A site that mixes exposed hydrocarbon, backbone polar groups and charged side chains asks a binder to cover the greasy parts while replacing the hydrogen bonds that water supplied to the rest. The chitin-binding type-4 domain-containing protein from Tetranychidae, the spider mites, posed this problem to a 94-residue minibinder. All structures and binding effects described here were computed, and none was measured.

The target sequence, possibly one domain of the protein: MEMWCGGLAAKRASGGKCGVCGDPFNGTRSSEVPNGQWVTKPPTLTGDYVQGDWINVTVNLTAAHKGYFVFRLCPAVTDEVEVTQKCLNQYPLEIVNGSPGNRFKYNLGNQGSGMYNFTLILPGNLTCARCVLQWDYTCGNQGTTDMENETFRACADIRINRKDDEMDNEIDVTEKPKITKDTVNDKYEAKETEKYNFEDYESWNQASNYI

The starting binder: MKIELELLGLSIEISRVTIDGEEYLLIKVTLPDGRTEIARVPLEKANVVMFFKTDDGTQYIVNVQVDESLEITVRIYRKRGRRRYLVEVEARLE

Here is the predicted structure of the unmutated complex.
Amino acid sequence: MEMWCGGLAAKRASGGKCGVCGDPFNGTRSSEVPNGQWVTKPPTLTGDYVQGDWINVTVNLTAAHKGYFVFRLCPAVTDEVEVTQKCLNQYPLEIVNGSPGNRFKYNLGNQGSGMYNFTLILPGNLTCARCVLQWDYTCGNQGTTDMENETFRACADIRINRKDDEMDNEIDVTEKPKITKDTVNDKYEAKETEKYNFEDYESWNQASNYI
Amino acid sequence: MKIELELLGLSIEISRVTIDGEEYLLIKVTLPDGRTEIARVPLEKANVVMFFKTDDGTQYIVNVQVDESLEITVRIYRKRGRRRYLVEVEARLE
């Protein structure tokens, strides 16, 4: 269920803030643990994954207002206090089918309402018995700043298990792969995403400087 | 026009075809074991994700996107065990 932060006026009254799952920042937190009316006790897990998995999510977008989507995670250490936006902001998820030039955003452009499918990459170094997965939609139909635009959010609860602890012999015995980028077209760009805690990524190709 | 890429052990061919007056993006991915998969999608604002897994447990995602200027972005992820790779390439159909 997508939530709109209590509407633009309520968002502006709080200094541009919103509840992590889209409730009004200064209002009732219906979508948050422990007592939100839309939350079961204990919270229902909607996914059970392994760190580093590629996961599919579907967003039912009921109203399209241009703008962009971002997905985030935060491990929830208790069911008694909801995660913070500060924690969520530390774990933006890479979107395989996200916009060119920024794999952590999906620009909606002029696309309409409907069902949207995304493939997300879970961090390779994060486990949780319960993580909050946040969908965060910053609209682009009224202004150019977050305070000027509506925000919609939704949350899901997922589990992320540790990958087997056995040694990954492939890493220890292999040379770094050679870059095979060449040649049918003018130019290749290859990008590394280690900034987002893909700890098992090997850096074998790097666009010069910081793309 | 055809774009041909060989990256991370995949061979990828991307071309533009017209069927009954409508334009399509044709994506052909050949895996290291020789298997071939084909996707055909409407060209306008195409954004295709294709998943593969080879017999040795290696997994791939190929994403091909086309913008309104016919610029193509191809992303390839490869994962086996804990080792992961990403390559992103920009090209133009014209």
């Amino acid at each position: 269920m997508e939530m709109w932060c209590g509407g633009l006026a309520a968002k502006r009254a709080s200094g541009g803030k919103c509840g992590v799952c889209g409730d009004p920042f200064n209002g009732t937190r219906s979508s948050e643990v422990p007592n939100g009316q839309w939350v079961t006790k204990p919270p229902t897990l909607t996914g059970d994954y392994v760190q580093g998995d590629w996961i599919n999510v579907t967003v039912n977008l009921t109203a399209a207002h241009k703008g962009y989507f971002v997905f985030r995670l935060c491990p929830a250490v208790t069911d008694e206090v909801e995660v913070t936006q500060k924690c969520l902001n530390q774990y933006p998820l890479e979107i395989v089918n996200g916009s060119p030039g920024n794999r952590f955003k999906y620009n909606l452009g002029n696309q309409g309402s409907g069902m949207y499918n995304f493939t997300l990459i879970l961090p390779g170094n994060l486990t949780c018995a319960r993580c909050v997965l946040q969908w965060d939609y910053t609209c682009g139909n009224q202004g150019t700043t977050d305070m000027e635009n509506e925000t919609f959010r939704a949350c899901a609860d997922i589990r992320i298990n540790r990958k087997d602890d056995e040694m990954d012999n492939e890493i220890d015995v292999t040379e770094k792969p050679k870059i095979t980028k060449d040649t049918v077209n003018d130019k290749y760009e290859a990008k590394e995403t280690e900034k987002y805690n893909f700890e098992d990524y090997e850096s074998w190709n790097q666009a010069s400087n910081y793309i | 026009m055809k774009i041909e890429l060989e990256l991370l052990g995949l061979s990828i061919e991307i071309s533009r075809v017209t069927i009954d007056g409508e334009e399509y993006l044709l994506i052909k991915v050949t895996l290291p074991d020789g298997r071939t998969e084909i996707a055909r999608v409407p060209l306008e604002k195409a954004n295709v994700v294709m998943f593969f897994k080879t017999d040795d447990g290696t997994q791939y995602i190929v994403n091909v996107q086309v913008d309104e200027s016919l610029e193509i972005t191809v992303r390839i992820y490869r994962k086996r065990g804990r080792r992961r790779y990403l390559v992103e390439v920009e090209a133009r159909l014209e």

The binder laid its strands across the target's W54 and the loop from E94 to R103. Each design was compared with the working design, the best so far, initially this starting sequence.

The first design combined L7W and R80Y, with no predicted change in binding. The tryptophan reached the target's V173 and E175, while the tyrosine gave up arginine's packing against E170 and only grazed N169. The binder shifted and formed new backbone hydrogen bonds, but to no net benefit.

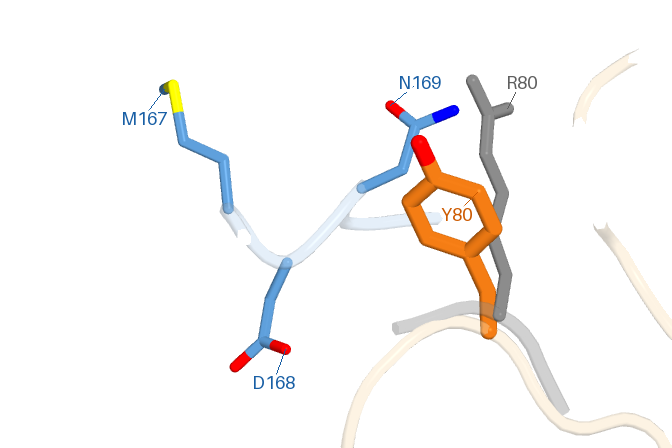
R80Y near the target's M167, D168 and N169, with the earlier binder overlaid on the new pose, the old side chain gray, the new one orange and target residues blue. Dashes in these pictures mark polar contacts in a single prediction; some don't hold up in repeat predictions, and the text doesn't count them.

Y77A brought a large predicted loss. The tyrosine had lain against the target's W54, V96 and I121 and hydrogen-bonded to E94. A methyl group could hardly do either job, and no binding arrangement could be modelled with confidence.

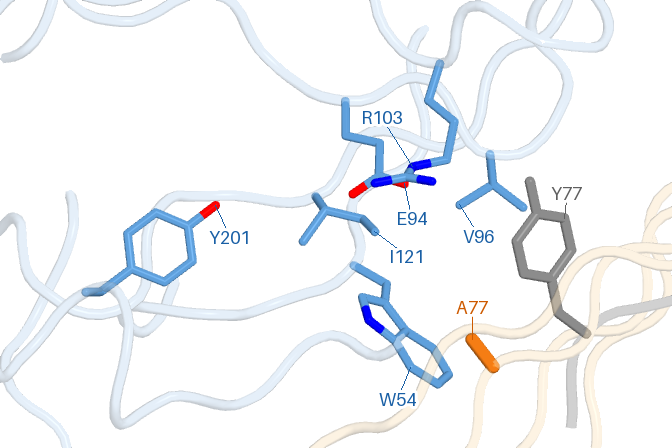
Y77A with the target's W54, E94, V96 and I121.

Pairing L7V with N63D also caused a large predicted loss, leaving the binder's placement uncertain. L7 had scarcely met the target, whereas N63 had rested on its V96 and N97. Burying a carboxylate there may have been costly, though neither mutation was tested alone.

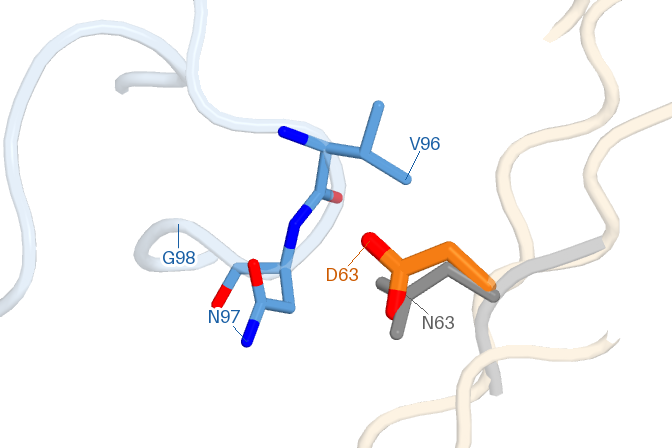
N63D overlaid on the earlier pose, beside the target's V96, N97 and G98.

F51Q with Y85E gave a predicted gain and became the working design. Neither position held a steady target contact before or after, although the binder moved and its R83 settled against the target's T174. Both mutations replaced aromatic rings with polar groups, but the contacts did not explain the gain or apportion it.

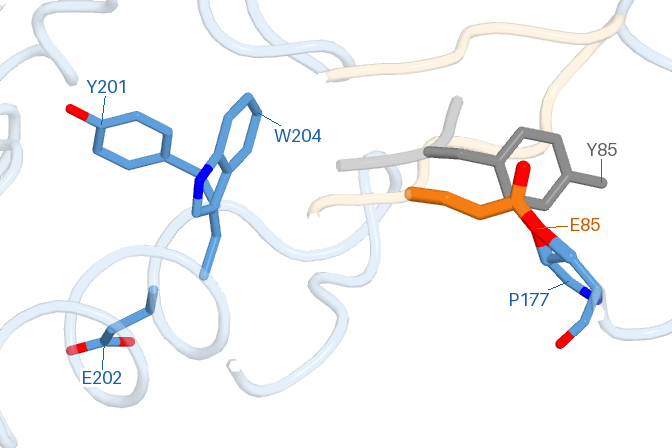
Y85E with the target's P177, Y201, E202 and W204.

A large predicted loss followed from V49F and E90M, and no reliable pose emerged. V49 had fitted against the target's V96 and N97, where a phenyl ring may have been too bulky. Methionine removed a negative charge near the target's E189, but any benefit was hidden in the joint result.

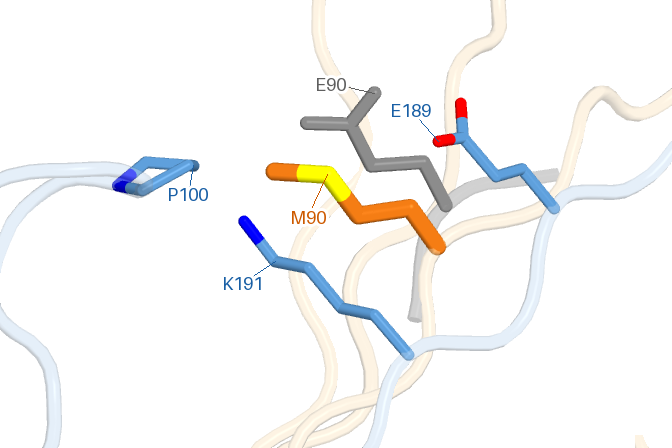
E90M with the target's P100, E189 and K191.

R80K and E90Y left predicted binding about level. The lysine lost arginine's faint contacts, and the tyrosine brushed the target's P100, G101 and N209. E90's backbone hydrogen bond to the target's E189 disappeared along with their charge repulsion, so this acid appeared dispensable.

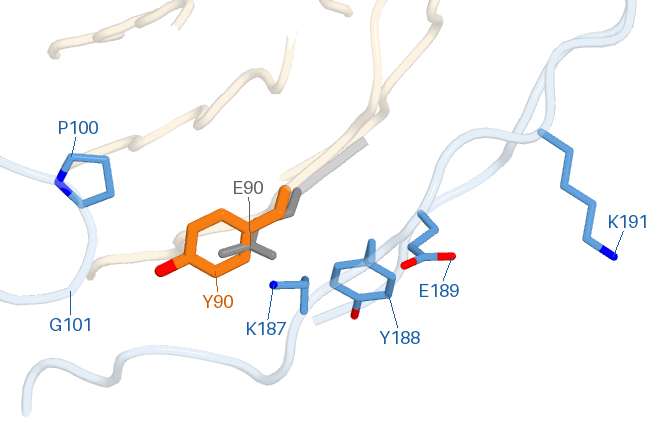
E90Y with the target's P100, G101 and E189.

Y77G with E85L produced a predicted loss. Glycine kept only a trace of contact with the target's W54, surrendering V96, I121 and the bond to E94, while leucine just reached P177. The missing ring was the likelier cause, though the contacts did not show why this loss was milder than with alanine.

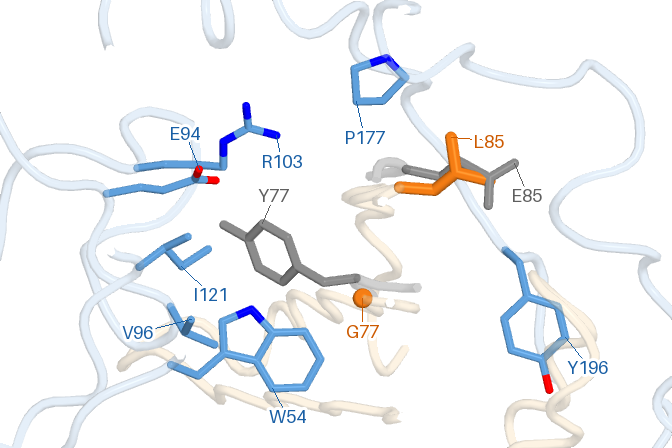
Y77G and E85L with the target's W54, E94, V96, I121 and P177.

I72V made no appreciable predicted difference. Neither side chain steadily touched the target. The binder's R83 let go of the target's T174 as the pose shifted, suggesting that this contact was worth little.

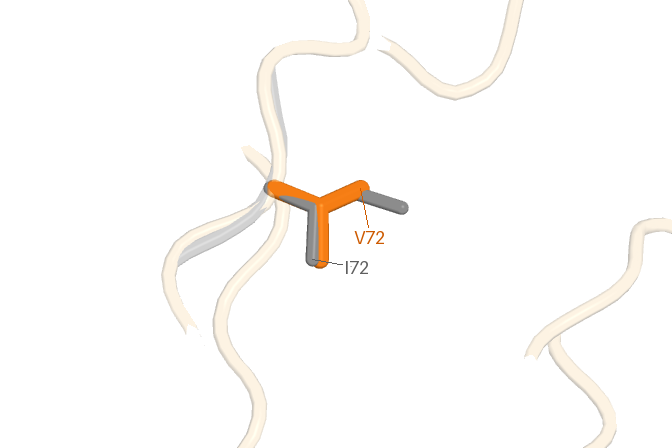
I72V with the earlier binder overlaid on the new pose and no target residue close enough to draw.

Predicted binding also held steady with I3V and V87A. Position 3 stayed clear of the target, and alanine lost the valine's packing against the target's I179, apparently a minor hydrophobic contact.

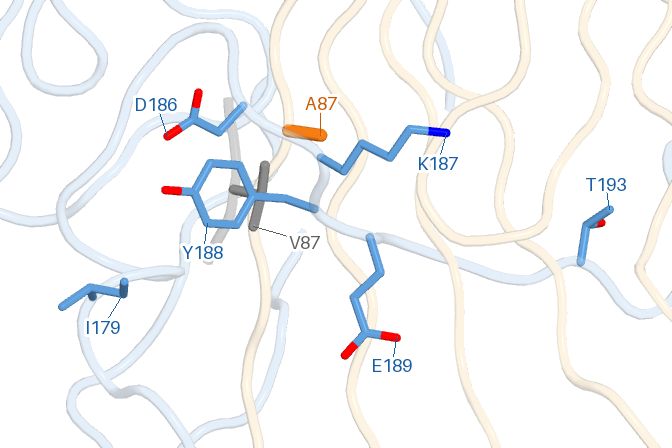
V87A with the target's I179, Y188 and E189.

Combining Y77F and K79G led to a large predicted loss. Phenylalanine still covered the target's W54, V96 and I121 but had no hydroxyl for E94. Glycine lost the lysine's hydrogen bond to the target's G52 backbone and most of its packing on W54, and may have loosened the strand. The binder's R75 also slipped off the target's R103.

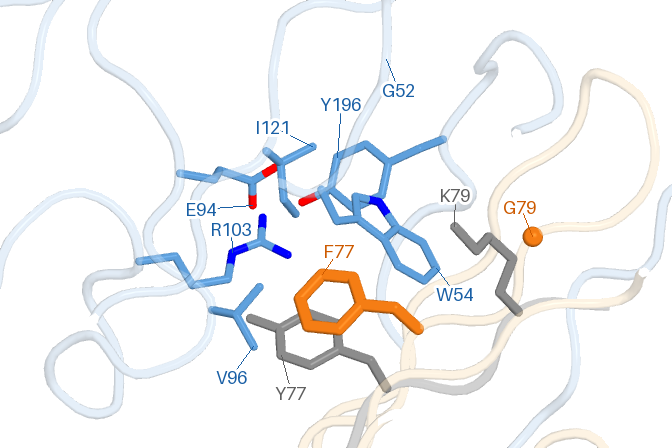
Y77F and K79G with the target's G52, W54, E94, V96 and I121.

T73V resulted in a predicted loss, although valine still packed on the target's P100 and the binder's R82 gained a salt bridge to D165. The two side chains had nearly the same shape, so threonine's hydroxyl may have suited this loop's surroundings better. No hydrogen bond from it to the target was seen to support that inference.

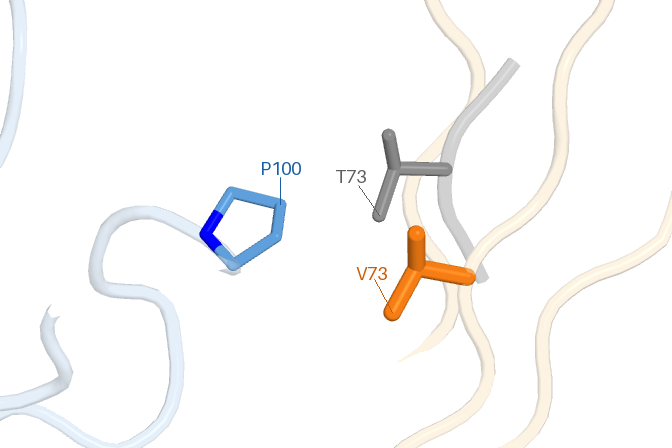
T73V beside the target's P100.

With I3K, the prediction was essentially unchanged. Lysine, like isoleucine and valine before it, made no lasting target contact, which probably explained the position's tolerance even of a charge.

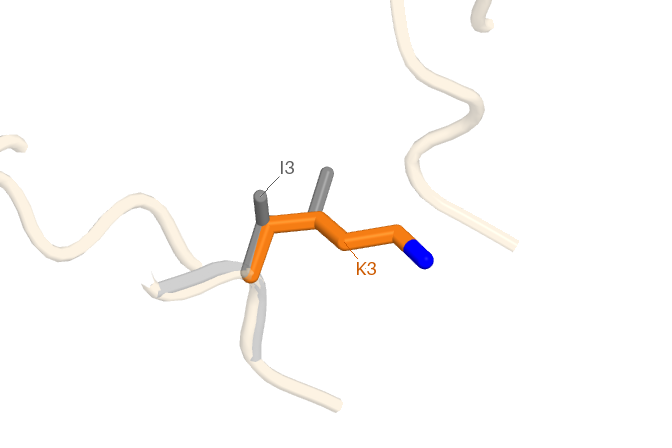
I3K with the earlier binder overlaid on the new pose and no target residue within drawing range.

Y77F alone gave a predicted loss. The ring kept its packing on the target's W54, V96 and I121, pointing to the missing hydrogen bond with E94 as the cause. The loss was smaller than when K79G accompanied it, implying that the binder's K79 contributed too.

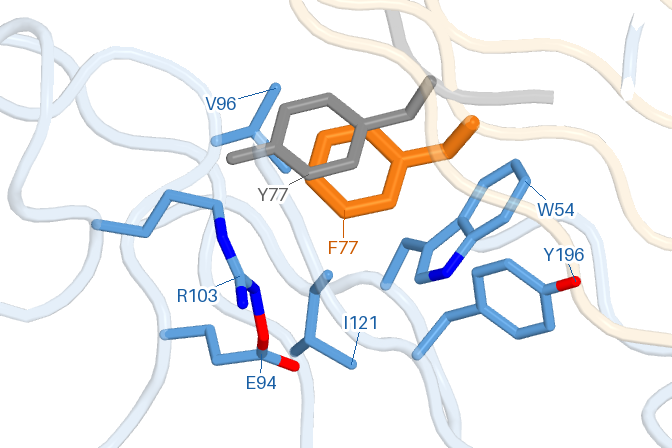
Y77F with the target's W54, E94, V96 and I121.

K45R together with Y60R proved neutral in the prediction. R45, in a binder loop, packed more fully against the target's Q111, while R60 only skimmed W54, as the tyrosine had. Extra contact at the margin seemed to add little.

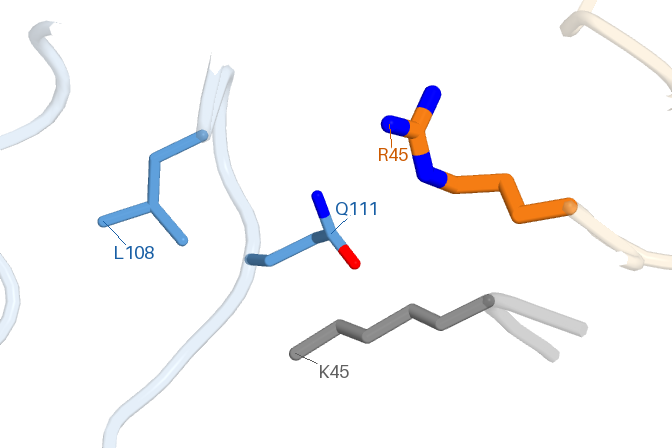
K45R with the target's L108 and Q111.

I61A yielded a predicted gain and joined Q51 and E85 in the working design. Isoleucine had touched the target's W54, V96 and T119, whereas alanine touched only W54. In the adjusted pose, however, the binder's V49 reached T119 and its Q51 hydrogen-bonded to the target's N56. Removing the branched side chain probably let these neighbors seat better.

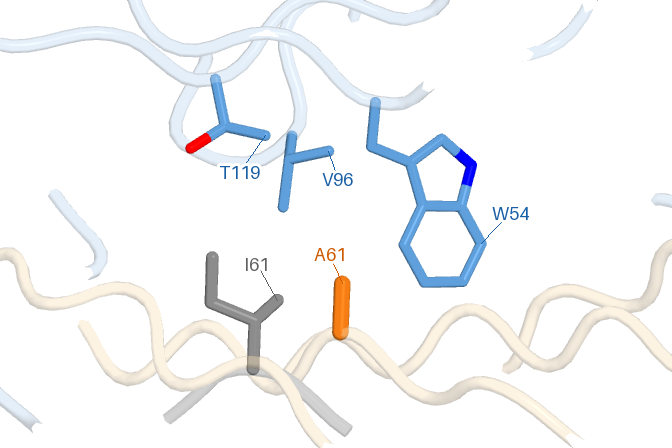
I61A with the target's W54, V96 and T119.

Q59E registered neither a predicted gain nor a loss. Glutamate packed against the target's W54 as glutamine had, suggesting that their shared shape mattered more than charge.

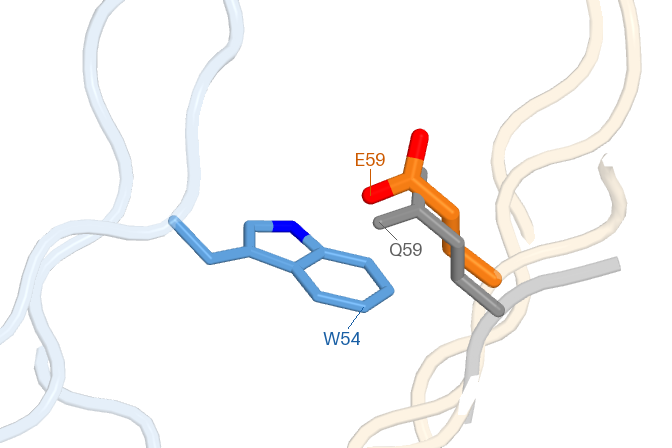
Q59E beside the target's W54.

Q59E paired with L86V likewise left the prediction level. The binder retained its packing on the target's W54 and R103. New hydrogen bonds from its V86 backbone to T193, and from its E88 to the target's G101 backbone, brought no evident advantage, perhaps because they merely replaced bonds to water.

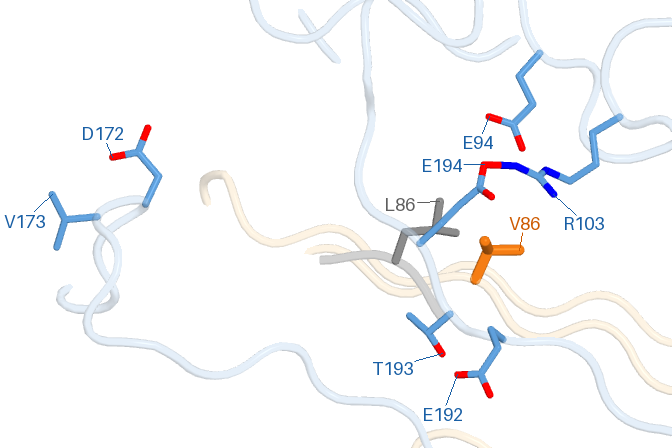
L86V with the target's R103 and T193.

V48T with L86V had no clear predicted effect. Position 48 remained off the interface, V86 packed on the target's R103 and Y196, and the bond between the binder's E88 and G101 recurred. The binder's V49 and Y77 lost packing on T119 and E94, respectively, which may have offset these additions.

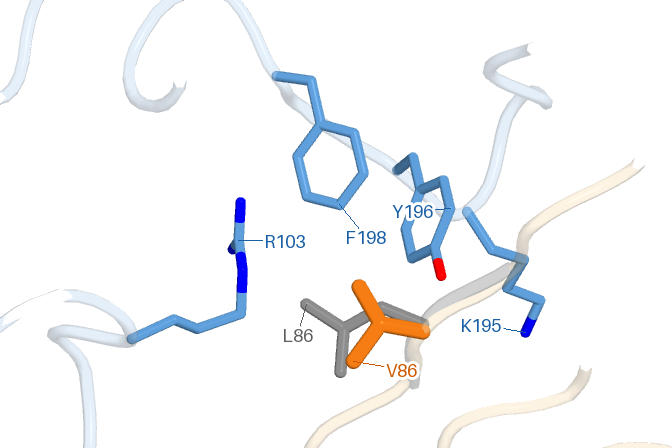
L86V with the target's R103 and Y196, the earlier binder overlaid on the new pose.

The best design carried F51Q, I61A and Y85E, a predicted gain over the start with a confidently modelled interface: MKIELELLGLSIEISRVTIDGEEYLLIKVTLPDGRTEIARVPLEKANVVMQFKTDDGTQYAVNVQVDESLEITVRIYRKRGRRRELVEVEARLE

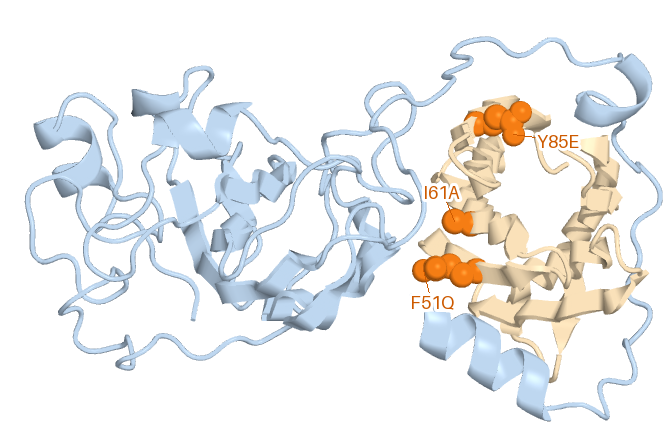
The final complex, with the target pale blue, the binder pale orange and side chains that differ from the start as orange spheres.

The predictions favored a binder that covered the target's W54, V96 and I121 while satisfying the polar groups around them. Tyrosine at binder position 77 did both, through its ring and its hydrogen bond to E94, and every design replacing it showed a predicted loss. Lysine at 79 appeared to help by lying on W54 and bonding to the G52 backbone. Alanine was preferred to isoleucine at 61, with Q51 reaching the target's N56, and threonine was preferred to valine at 73, against the target's P100. The binder's N47, Q65 and R75 hydrogen-bonded to the backbone of the target's V96 to S99 stretch, although their worth was never tested by mutation.

Paired mutations also cautioned, less firmly, against a bulky ring at binder position 49 or an acid at 63, both facing the target's V96 and N97. Binder positions 3, 59, 72, 80, 86 and 87 tolerated the changes tried. Overall, the predictions favored a close fit around the target's W54 and V96, with its polar partners intact, over additional contacts at the edges.